# Nanobody substitutions at a surface of 3-ketodihydrosphingosine reductase

The nanobody covers a surface of helices and loops on 3-ketodihydrosphingosine reductase from Bacteroides thetaiotaomicron. A largely polar segment runs through the site, accompanied by a helix bearing hydrophobic and charged side chains, a basic loop and a pair of methionines. All structures and effects on binding described here are computed, not measured.

Target sequence: MQPQIILITGASSGFGKITAQMLSEQGHIVYGTSRKPSENIGKVRMLVVDVTNSISVRQAVEQIISEQGRMDVLINNAGMGIGGALELATEEEVSMQMNTNFFGVVNMCKAVLPYMRKARRGKIINISSIGGVMGIPYQGFYSASKFAVEGYSEALALEVHPFHIKVCLVQPGDFNTGFTDNRNISELTGQNEDYADSFLRSLKIIEKEERNGCHPRKLGAAICKIVARKNPPFRTKVGPLVQVLFAKSKSWLPDNMMQYALRIFYAIR

Starting nanobody: QLQLVESGGGLVQAGGSMRLSCAASRNIDDYSTGWHRQAPGKQRELVAKIQYKVALYADSVKGRFTISRDNTKNTVYLQMNSLKVEDTAVYYCAAYSQKEQKKYWGQGTQVTVSS

Modelled complex:
């Protein structure tokens, strides 16, 4: 198997770190990003990149091209979420989620695609979420940002097909990572008499499901398979079996049924 | 740069109580702050966290531990009641902000629960 030149965003912890390590162990040349200086992780080369800054992104991509001569695989993994009611999110809280989760993907793709297009080959793997195909209460801007990634990826896949560039979506369910421990909370939601109790009940369920979720290596393994395949599937769901089956069933169910099931599951009365 | 300093650890009998404090060197109003612990031979695990008056607890300490924060003193507290031998661990204070994308840790304080 020929080594691939791989760039993965958000590689200093969680999914990104484990996935980068697994790809490197398979013999690929892996660059990972973080917003702050980080030591290399084994053979994984760490670059300082702010995905929300188009100049930072372009400089990092140009460095990889200078060193390797090409870019084979981009994995857009950087992401974040802020728990809270949509009504009460501050403008900064909205912007942080949208800028990182969606516009960061756009910036990375814009920087990498000219090289892949000229080479007539490449693979872009966008990490979405189960929350990118159904709105999750008190994670609404996270869901919105991942829905945006889904729509962007569909259009992009069509546009770059003539250039022999593959675009793939990976839709994780709940995984046991540091994401849960590092979750930021909306400034105003817990102070609002009408939202606070419902928010707390839902958040406890969200974090319990994450702590009981799959090991991150399961997601890393799925990504490694997508990297290795010449013709990977456009969408791959990975996570606890019940969550995967529930997400697949959405297209079969009336909207009212889905909303009722989600209200019961997240303890919304 | 944010510095976190723990205090209040030590030796306590099972069933007893202990209060940990974590003093921050500057304002922590917008940080998710909390306590993690690491028992011998085990991985570090979240015990409790608090941000904007919303507190969350690990199942193993729910109903026994209470996290609180005094923003005027830039201090996070962990009240530990009905202590069990299994609560023996090094307790670390932590603070995180997604805006900074940096997690800060204290040096840790030992809590030993004797039977």
């Amino acid at each position: 198997m020929q080594p691939q030149i791989i760039l993965i965003t958000g590689a200093s912890s969680g999914f990104g770190k484990i996935t980068a390590q697994m790809l490197s162990e398979q013999g690929h040349i892996v660059y990972g990003t973080s917003r702050k200086p980080s030591e290399n992780i084994g053979k994984v080369r760490m670059l300082v990149v702010d995905v929300t800054n188009s100049i930072s992104v372009r400089q990092a991509v140009e460095q990889i091209i200078s060193e390797q001569g090409r870019m084979d695989v981009l994995i857009n993994n950087a992401g974040m979420g802020i728990g809270g009611a949509l009504e009460l999110a501050t403008e900064e809280e909205v912007s942080m989620q949208m800028n990182t989760n969606f516009f960061g993907v756009v910036n990375m793709c814009k920087a990498v695609l000219p090289y892949m297009r000229k080479a007539r080959r490449g693979k872009i793997i966008n990490i979405s979420s189960i929350g990118g195909v159904m709105g999750i209460p008190y994670q609404g801007f996270y869901s919105a940002s991942k829905f945006a990634v889904e729509g962007y990826s569909e259009a992009l896949a069509l546009e770059v097909h003539p250039f022999h560039i593959k675009v793939c979506l990976v839709q994780p369910g709940d995984f046991n990572t540091g994401f849960t421990d590092n979750r930021n909370i909306s400034e105003l939601t817990g102070q609002n008499e009408d939202y606070a109790d419902s928010f707390l009940r839902s958040l406890k369920i969200i974090e319990k499901e994450e702590r009981n979720g799959c090991h991150p290596r399961k997601l890393g393994a799925a990504i490694c398979k997508i990297v290795a395949r010449k013709n990977p599937p456009f969408r791959t769901k990975v996570g606890p079996l019940v969550q995967v089956l529930f997400a697949k069933s959405k297209s079969w169910l009336p909207d009212n049924m889905m909303q009722y099931a989600l209200r019961i599951f997240y303890a919304i009365r | 740069q944010l510095q976190l300093v723990e205090s209040g650890g030590g030796l306590v009998q099972a069933g007893g109580s202990m209060r940990l404090s974590c003093a921050a060197s500057r304002n922590i109003d917008d940080y998710s702050t909390g306590w993690h612990r690491q028992a011998p031979g085990k991985q570090r695990e979240l015990v409790a966290k608090i941000q904007y008056k919303v507190a969350l607890y690990a199942d193993s300490v729910k109903g026994r531990f209470t996290i609180s924060r005094d923003n005027t003193k830039n201090t996070v507290y962990l009240q530990m009641n009905s202590l069990k031998v299994e609560d023996t661990a090094v307790y670390y204070c932590a603070a995180y902000s997604q805006k900074e994308q940096k997690k800060y840790w204290g040096q840790g304080t030992q809590v030993t629960v004797s039977s």

Residues are numbered sequentially along each chain, without an antibody numbering scheme. Each mutant is made from and compared with the template, the best design up to that point. Substitutions are always in the nanobody, and target residues are labelled as such.

## 1. K99A

K99 in CDR3 forms a salt bridge with target E92, rests against target M96 and makes a backbone hydrogen bond to target R35. With K99A, predicted affinity is lower, and the starting design remains the template. The mutant cannot be placed reliably on the target. Alanine is probably too short to replace the lysine's side-chain contacts.

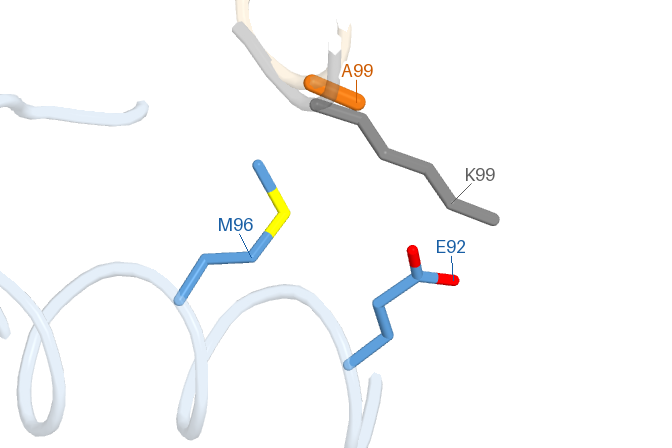
K99A beside target E92 and M96, with the old side chain in gray, the new one in orange and target residues in blue. Dashes in these pictures mark polar contacts in a single prediction; a bond that most other predictions lack is treated as absent in the text.

## 2. Y52N, Y96N and K103V

This mutant replaces Y52 in CDR2, which lies along target I185, S186 and E187, and the CDR3 residues Y96 and K103, which both touch target N182, the lysine with a hydrogen bond. Predicted affinity is about the same, so the template stays.

N52 hydrogen-bonds to the backbone of target I185 and S186, and N96 to target N184 and the backbone of target N182. However, V103 hardly reaches target N182, and nanobody Q51 loses its hydrogen bond to target N184. The polar gains may offset the losses.

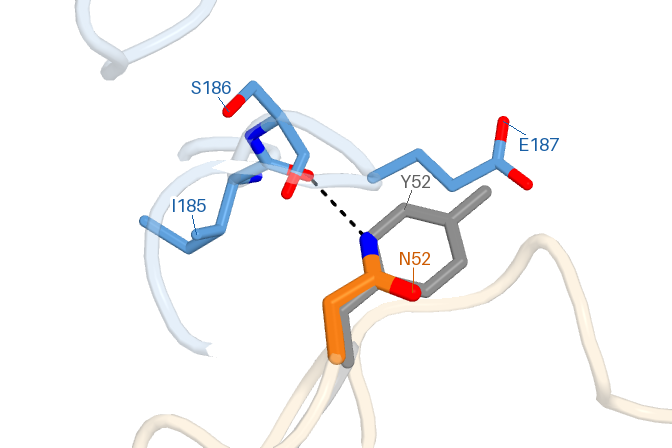
Y52N with target I185, S186 and E187.

## 3. K99I and K102Y

Two CDR3 lysines change: K99, which contacts target R35, E92 and M96, and K102, which has no stable partner. The predicted effect is neutral, and neither substitution is kept. I99 gives up the salt bridge but retains the other contacts, while Y102 meets target K36. Given the alanine result, bulk at position 99 may matter more than charge, although the tyrosine could be masking a loss.

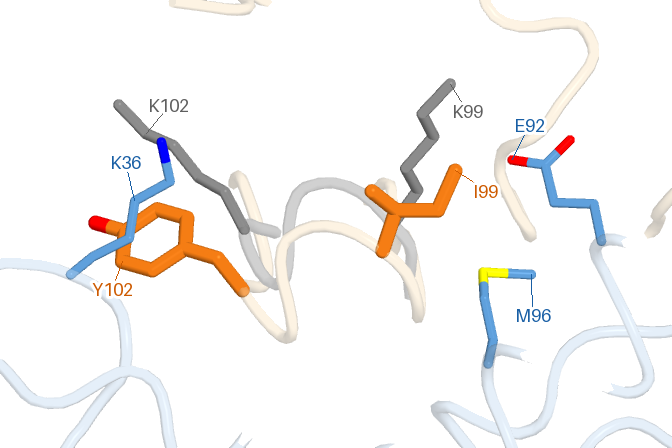
K99I and K102Y with target K36, E92 and M96.

## 4. S32N and V54N

Asparagine replaces both S32 in CDR1, which grazes target R183 and N184, and V54 in CDR2, which sits against target I185 and F199. The mutant comes out far behind in the prediction and has no well-defined binding position. A polar amide is plausibly a poor match for the valine's hydrophobic neighbours, but S32N may share the blame.

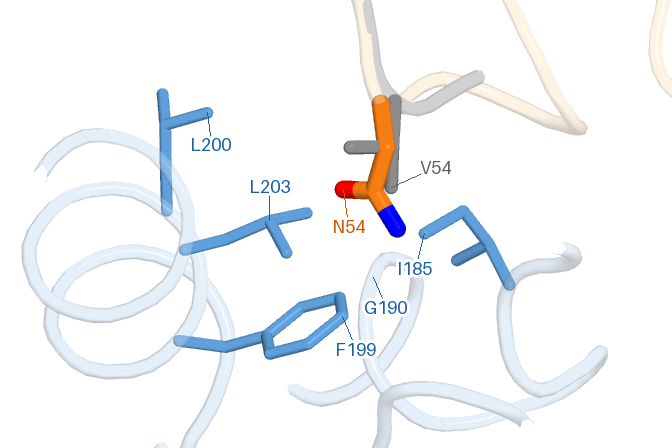
V54N, overlaid on the template's pose, with target I185, G190, F199, L200 and L203.

## 5. Y96L and Q101W

In the template's CDR3, Y96 leans on target N182 and Q101 on target R35. Replacing them with leucine and tryptophan is expected to reduce affinity sharply. No dependable complex emerges. Leucine lacks the polar group that tyrosine and asparagine offer at position 96, and tryptophan may be too bulky at 101, but these possibilities cannot be separated.

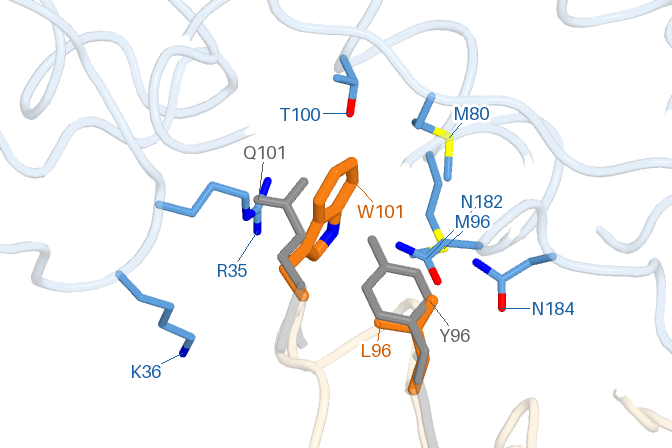
Q101W and Y96L with target R35, K36, M80, M96, T100, N182 and N184.

## 6. Y96K and S97N

These adjacent substitutions remove Y96, the partner of target N182, and S97, which only brushes target N184. The predicted effect is strongly negative, and the nanobody's placement becomes uncertain. A flexible, charged lysine may fit poorly against the target's asparagines, or the two changes may distort CDR3.

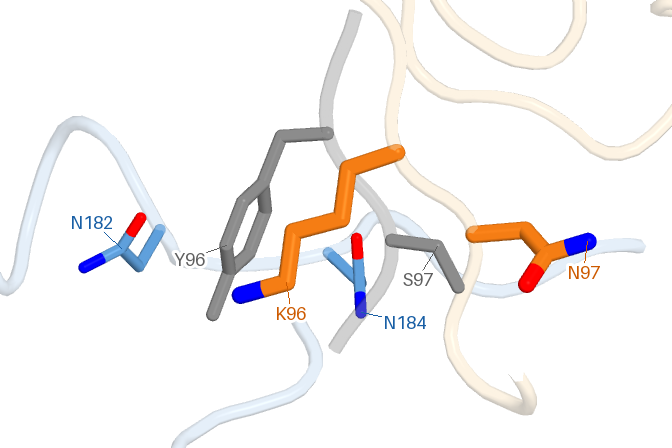
Y96K and S97N with target N182 and N184.

## 7. E100D, Q101M and K102E

This stretch of CDR3 lies by the target's basic loop: E100 marginally contacts target K36, Q101 rests on target R35, and K102 makes no lasting contact. Predicted affinity is higher, and the triple mutant becomes the template.

The contacts change little, as M101 stays against target R35 while D100 and E102 only skim target K36. Exchanging a positive charge for a negative one near this loop is a plausible benefit, although no substitution is tested alone.

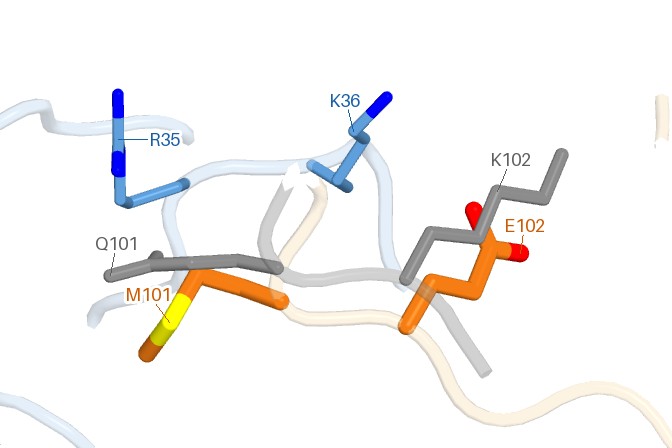
Q101M and K102E with target R35 and K36.

## 8. D29Y

D29 in CDR1 has no consistent contact with the target. With tyrosine in its place the modelled interface improves, and D29Y is carried forward. Y29 lies against target E187 and hydrogen-bonds to it. The longer, uncharged side chain probably suits a glutamate that aspartate would tend to repel. This apparently outweighs a new close approach between nanobody D30 and the same acidic residue.

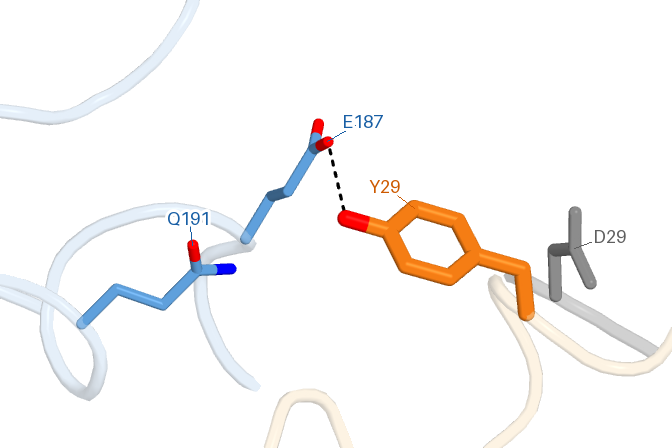
D29Y with target E187 and Q191.

## 9. Y52N and Q98L

Y52 covers target I185 to E187, while Q98 in CDR3 touches target M80 and N184 and makes a backbone hydrogen bond to the latter. The double mutant comes out behind in the prediction.

L98 adds hydrophobic contacts with target I82 and M96 but loses the hydrogen bond. N52 bonds to the backbone of target I185, and nanobody Y29 no longer packs against target E187. Since Y52N is tolerated in mutant 2, the cost may come from Q98L or from disturbing Y29, which that mutant lacks.

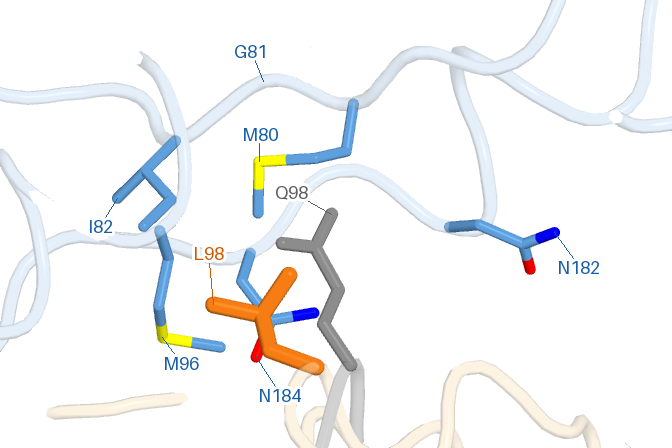
Q98L with target M80, G81, I82, M96, N182 and N184.

## 10. Y52L

Here the only change is to the tyrosine lying along target I185, S186 and E187. Predicted affinity is much lower, and no binding position can be assigned with confidence. Leucine offers neither the flat ring of tyrosine nor the hydrogen-bonding amide of asparagine, which suggests that hydrophobicity alone does not suit this loop.

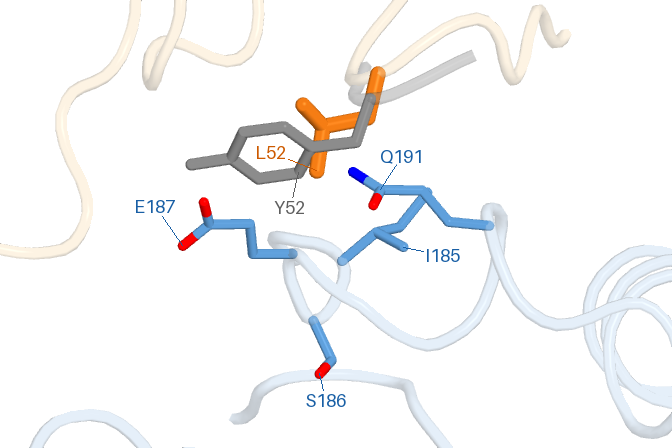
Y52L with target I185, S186, E187 and Q191.

## 11. Y52S and Y96P

Two tyrosines are replaced, Y52 on target I185 to E187 and Y96 on target N182. The modelled interface deteriorates severely, leaving no trustworthy contacts to inspect. Serine may be too small to cover the target loop, and proline may constrain the CDR3 backbone unfavourably.

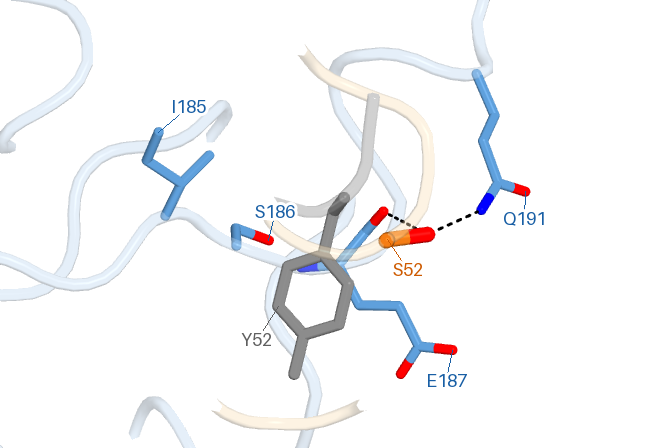
Y52S with target I185, S186, E187 and Q191.

## 12. K49G and Y96H

K49 in CDR2 hydrogen-bonds to the backbone of target T180 and forms a salt bridge with target E207, though it also lies near the like-charged target R211. Y96 contacts target N182. Changing both is expected to reduce affinity greatly, and the resulting complex is poorly defined. Glycine cannot make either of the lysine's polar links, a likely cost to which the histidine may add.

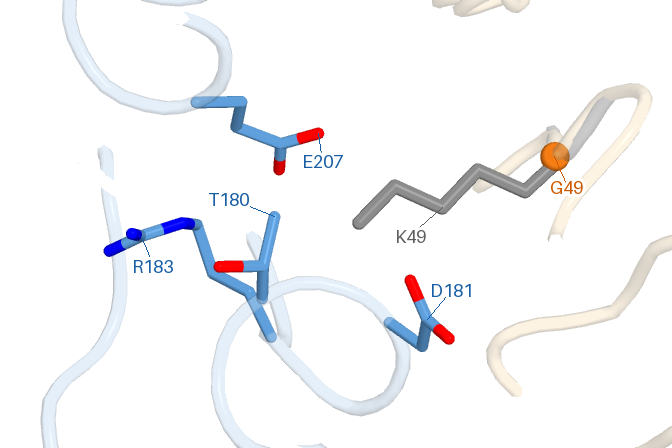
K49G, superimposed on the template's pose, with target T180, D181, R183 and E207.

## 13. L56W and S97H

Larger rings replace L56 in CDR2, which sits on the helix at target L203 and K204, and S97, which scarcely reaches target N184. The mutant comes out roughly level in the prediction and is not adopted.

W56 moves to target R211, and nanobody V54 loses contact with target F199. Meanwhile H97 reaches target M96, and nanobody Y96 gains a backbone hydrogen bond to target N184. Gains in CDR3 may balance losses along the helix.

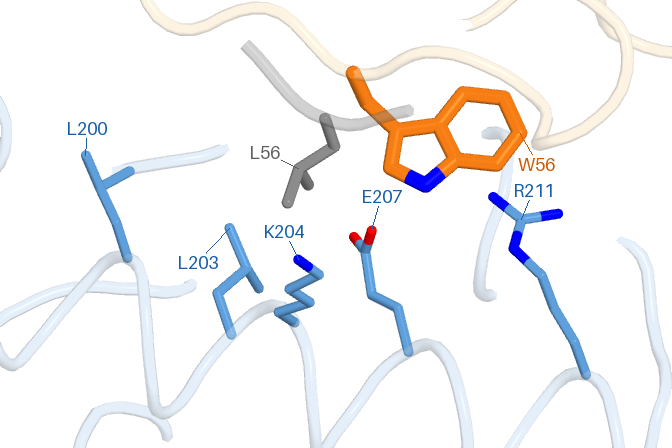
L56W with target L200, L203, K204, E207 and R211.

## 14. S32L and K49S

S32 lightly touches target R183 and N184, whereas K49 links target T180 and E207. The predicted effect of replacing them is large and negative, with no reliable arrangement of the two proteins. Serine, like glycine, cannot supply the lysine's reach or charge. That is a likely explanation, although this pair does not isolate it.

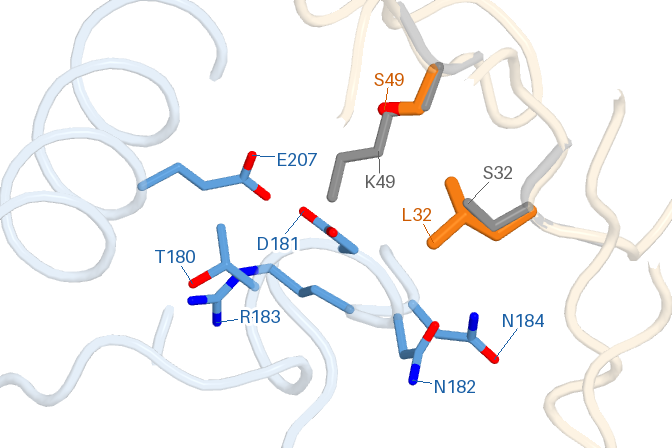
K49S and S32L, laid onto the template's pose, with target T180, D181, N182, R183, N184 and E207.

## 15. S32G, K49G and Y52N

Three side chains shrink or disappear: S32 near target R183 and N184, K49 at target T180 and E207, and Y52 along target I185 to E187. Predicted affinity is far lower, and the binding geometry is unresolved. Loss of K49 is the feature shared with mutants 12 and 14, though the other two substitutions may contribute.

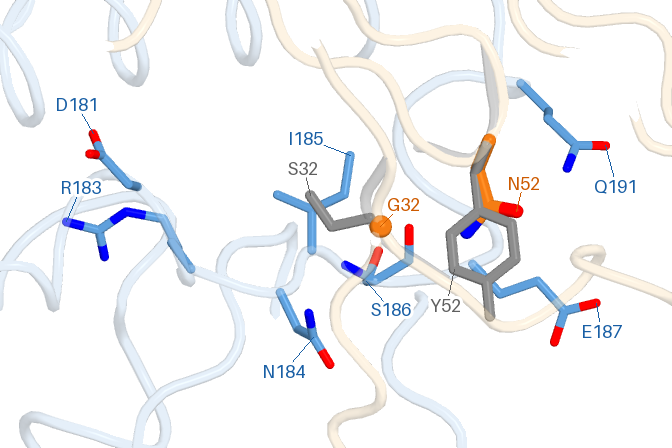
Y52N and S32G, overlaid on the template's pose, with target D181, R183, N184, I185, S186, E187 and Q191.

## 16. S32L and M101Q

S32, in only glancing contact with target R183 and N184, becomes leucine, while M101, against target R35, reverts to glutamine. The pair is expected to enhance affinity, and this mutant becomes the template.

L32 packs against target N182, and Q101 keeps the contact with target R35. Elsewhere, nanobody L56 picks up target L200 and nanobody K99 picks up target M96. Leucine plausibly fills space that serine leaves open, though the reversion may also help. The result points further to K49S as the liability in mutant 14.

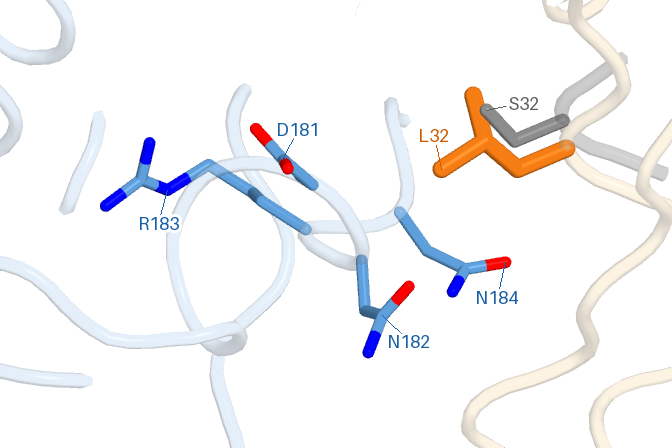
S32L with target D181, N182, R183 and N184.

## 17. L56Y

L56 now nestles against target L200, L203 and K204. With tyrosine there, the modelled interface deteriorates, and the template is retained. Y56 contacts target R211 instead, as tryptophan does in mutant 13. Nanobody V54, K53 and K99 also lose their packing against target F199, Q191 and E92, respectively. A large ring seems to fit the leucine's site poorly, a cost that S97H may conceal in mutant 13.

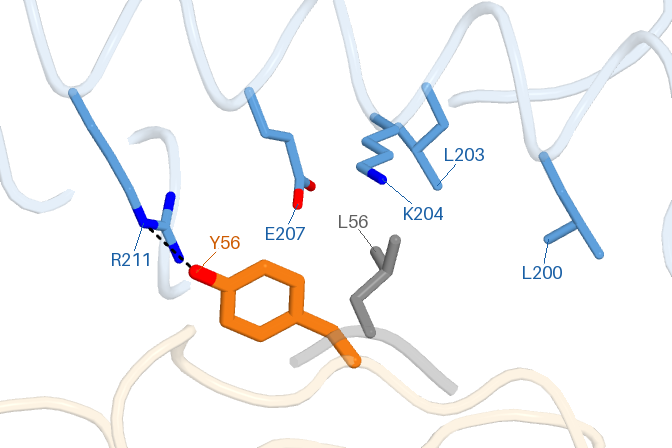
L56Y with target L200, L203, K204, E207 and R211.

## The best design and what the target favors

Mutant 16 is the best design overall, differing from the start by D29Y, S32L, E100D and K102E. It comes out far ahead of the start in the prediction, and its interface is modelled with moderate confidence.

Final nanobody: QLQLVESGGGLVQAGGSMRLSCAASRNIYDYLTGWHRQAPGKQRELVAKIQYKVALYADSVKGRFTISRDNTKNTVYLQMNSLKVEDTAVYYCAAYSQKDQEKYWGQGTQVTVSS

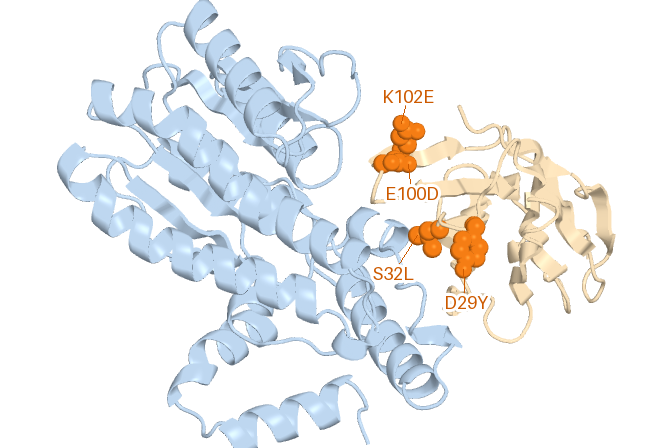
The final complex, with the target in pale blue, the nanobody in pale orange and side chains that differ from the start as orange spheres.

The predictions favor a binder that follows target T180 to E187 with both packing and hydrogen bonds. Nanobody Q51 bonds to target N184 and the backbone of target I185, while nanobody L32, Y96 and K103 gather around target N182. Tyrosines at 29 and 52, both against target E187, have direct support from single substitutions. Asparagine at 52 and 96 is tolerated in one combination, but leucine at 52 is strongly disfavored. Every other replacement at 96 also fares badly, always alongside another change.

Along the target helix, the predictions favor lysine at 49 to pair with target E207, and compact aliphatic residues at 54 and 56 for target F199, L200 and L203. They argue against shortening K49 or making 54 polar, on evidence from combined substitutions, and show no advantage for an aromatic ring at 56.

In CDR3, they favor a side chain at 99 long enough to reach target M96, which argues against alanine. An acidic residue at 102 also appears to suit the basic loop, where the final model pairs nanobody E102 with target K36 in a salt bridge.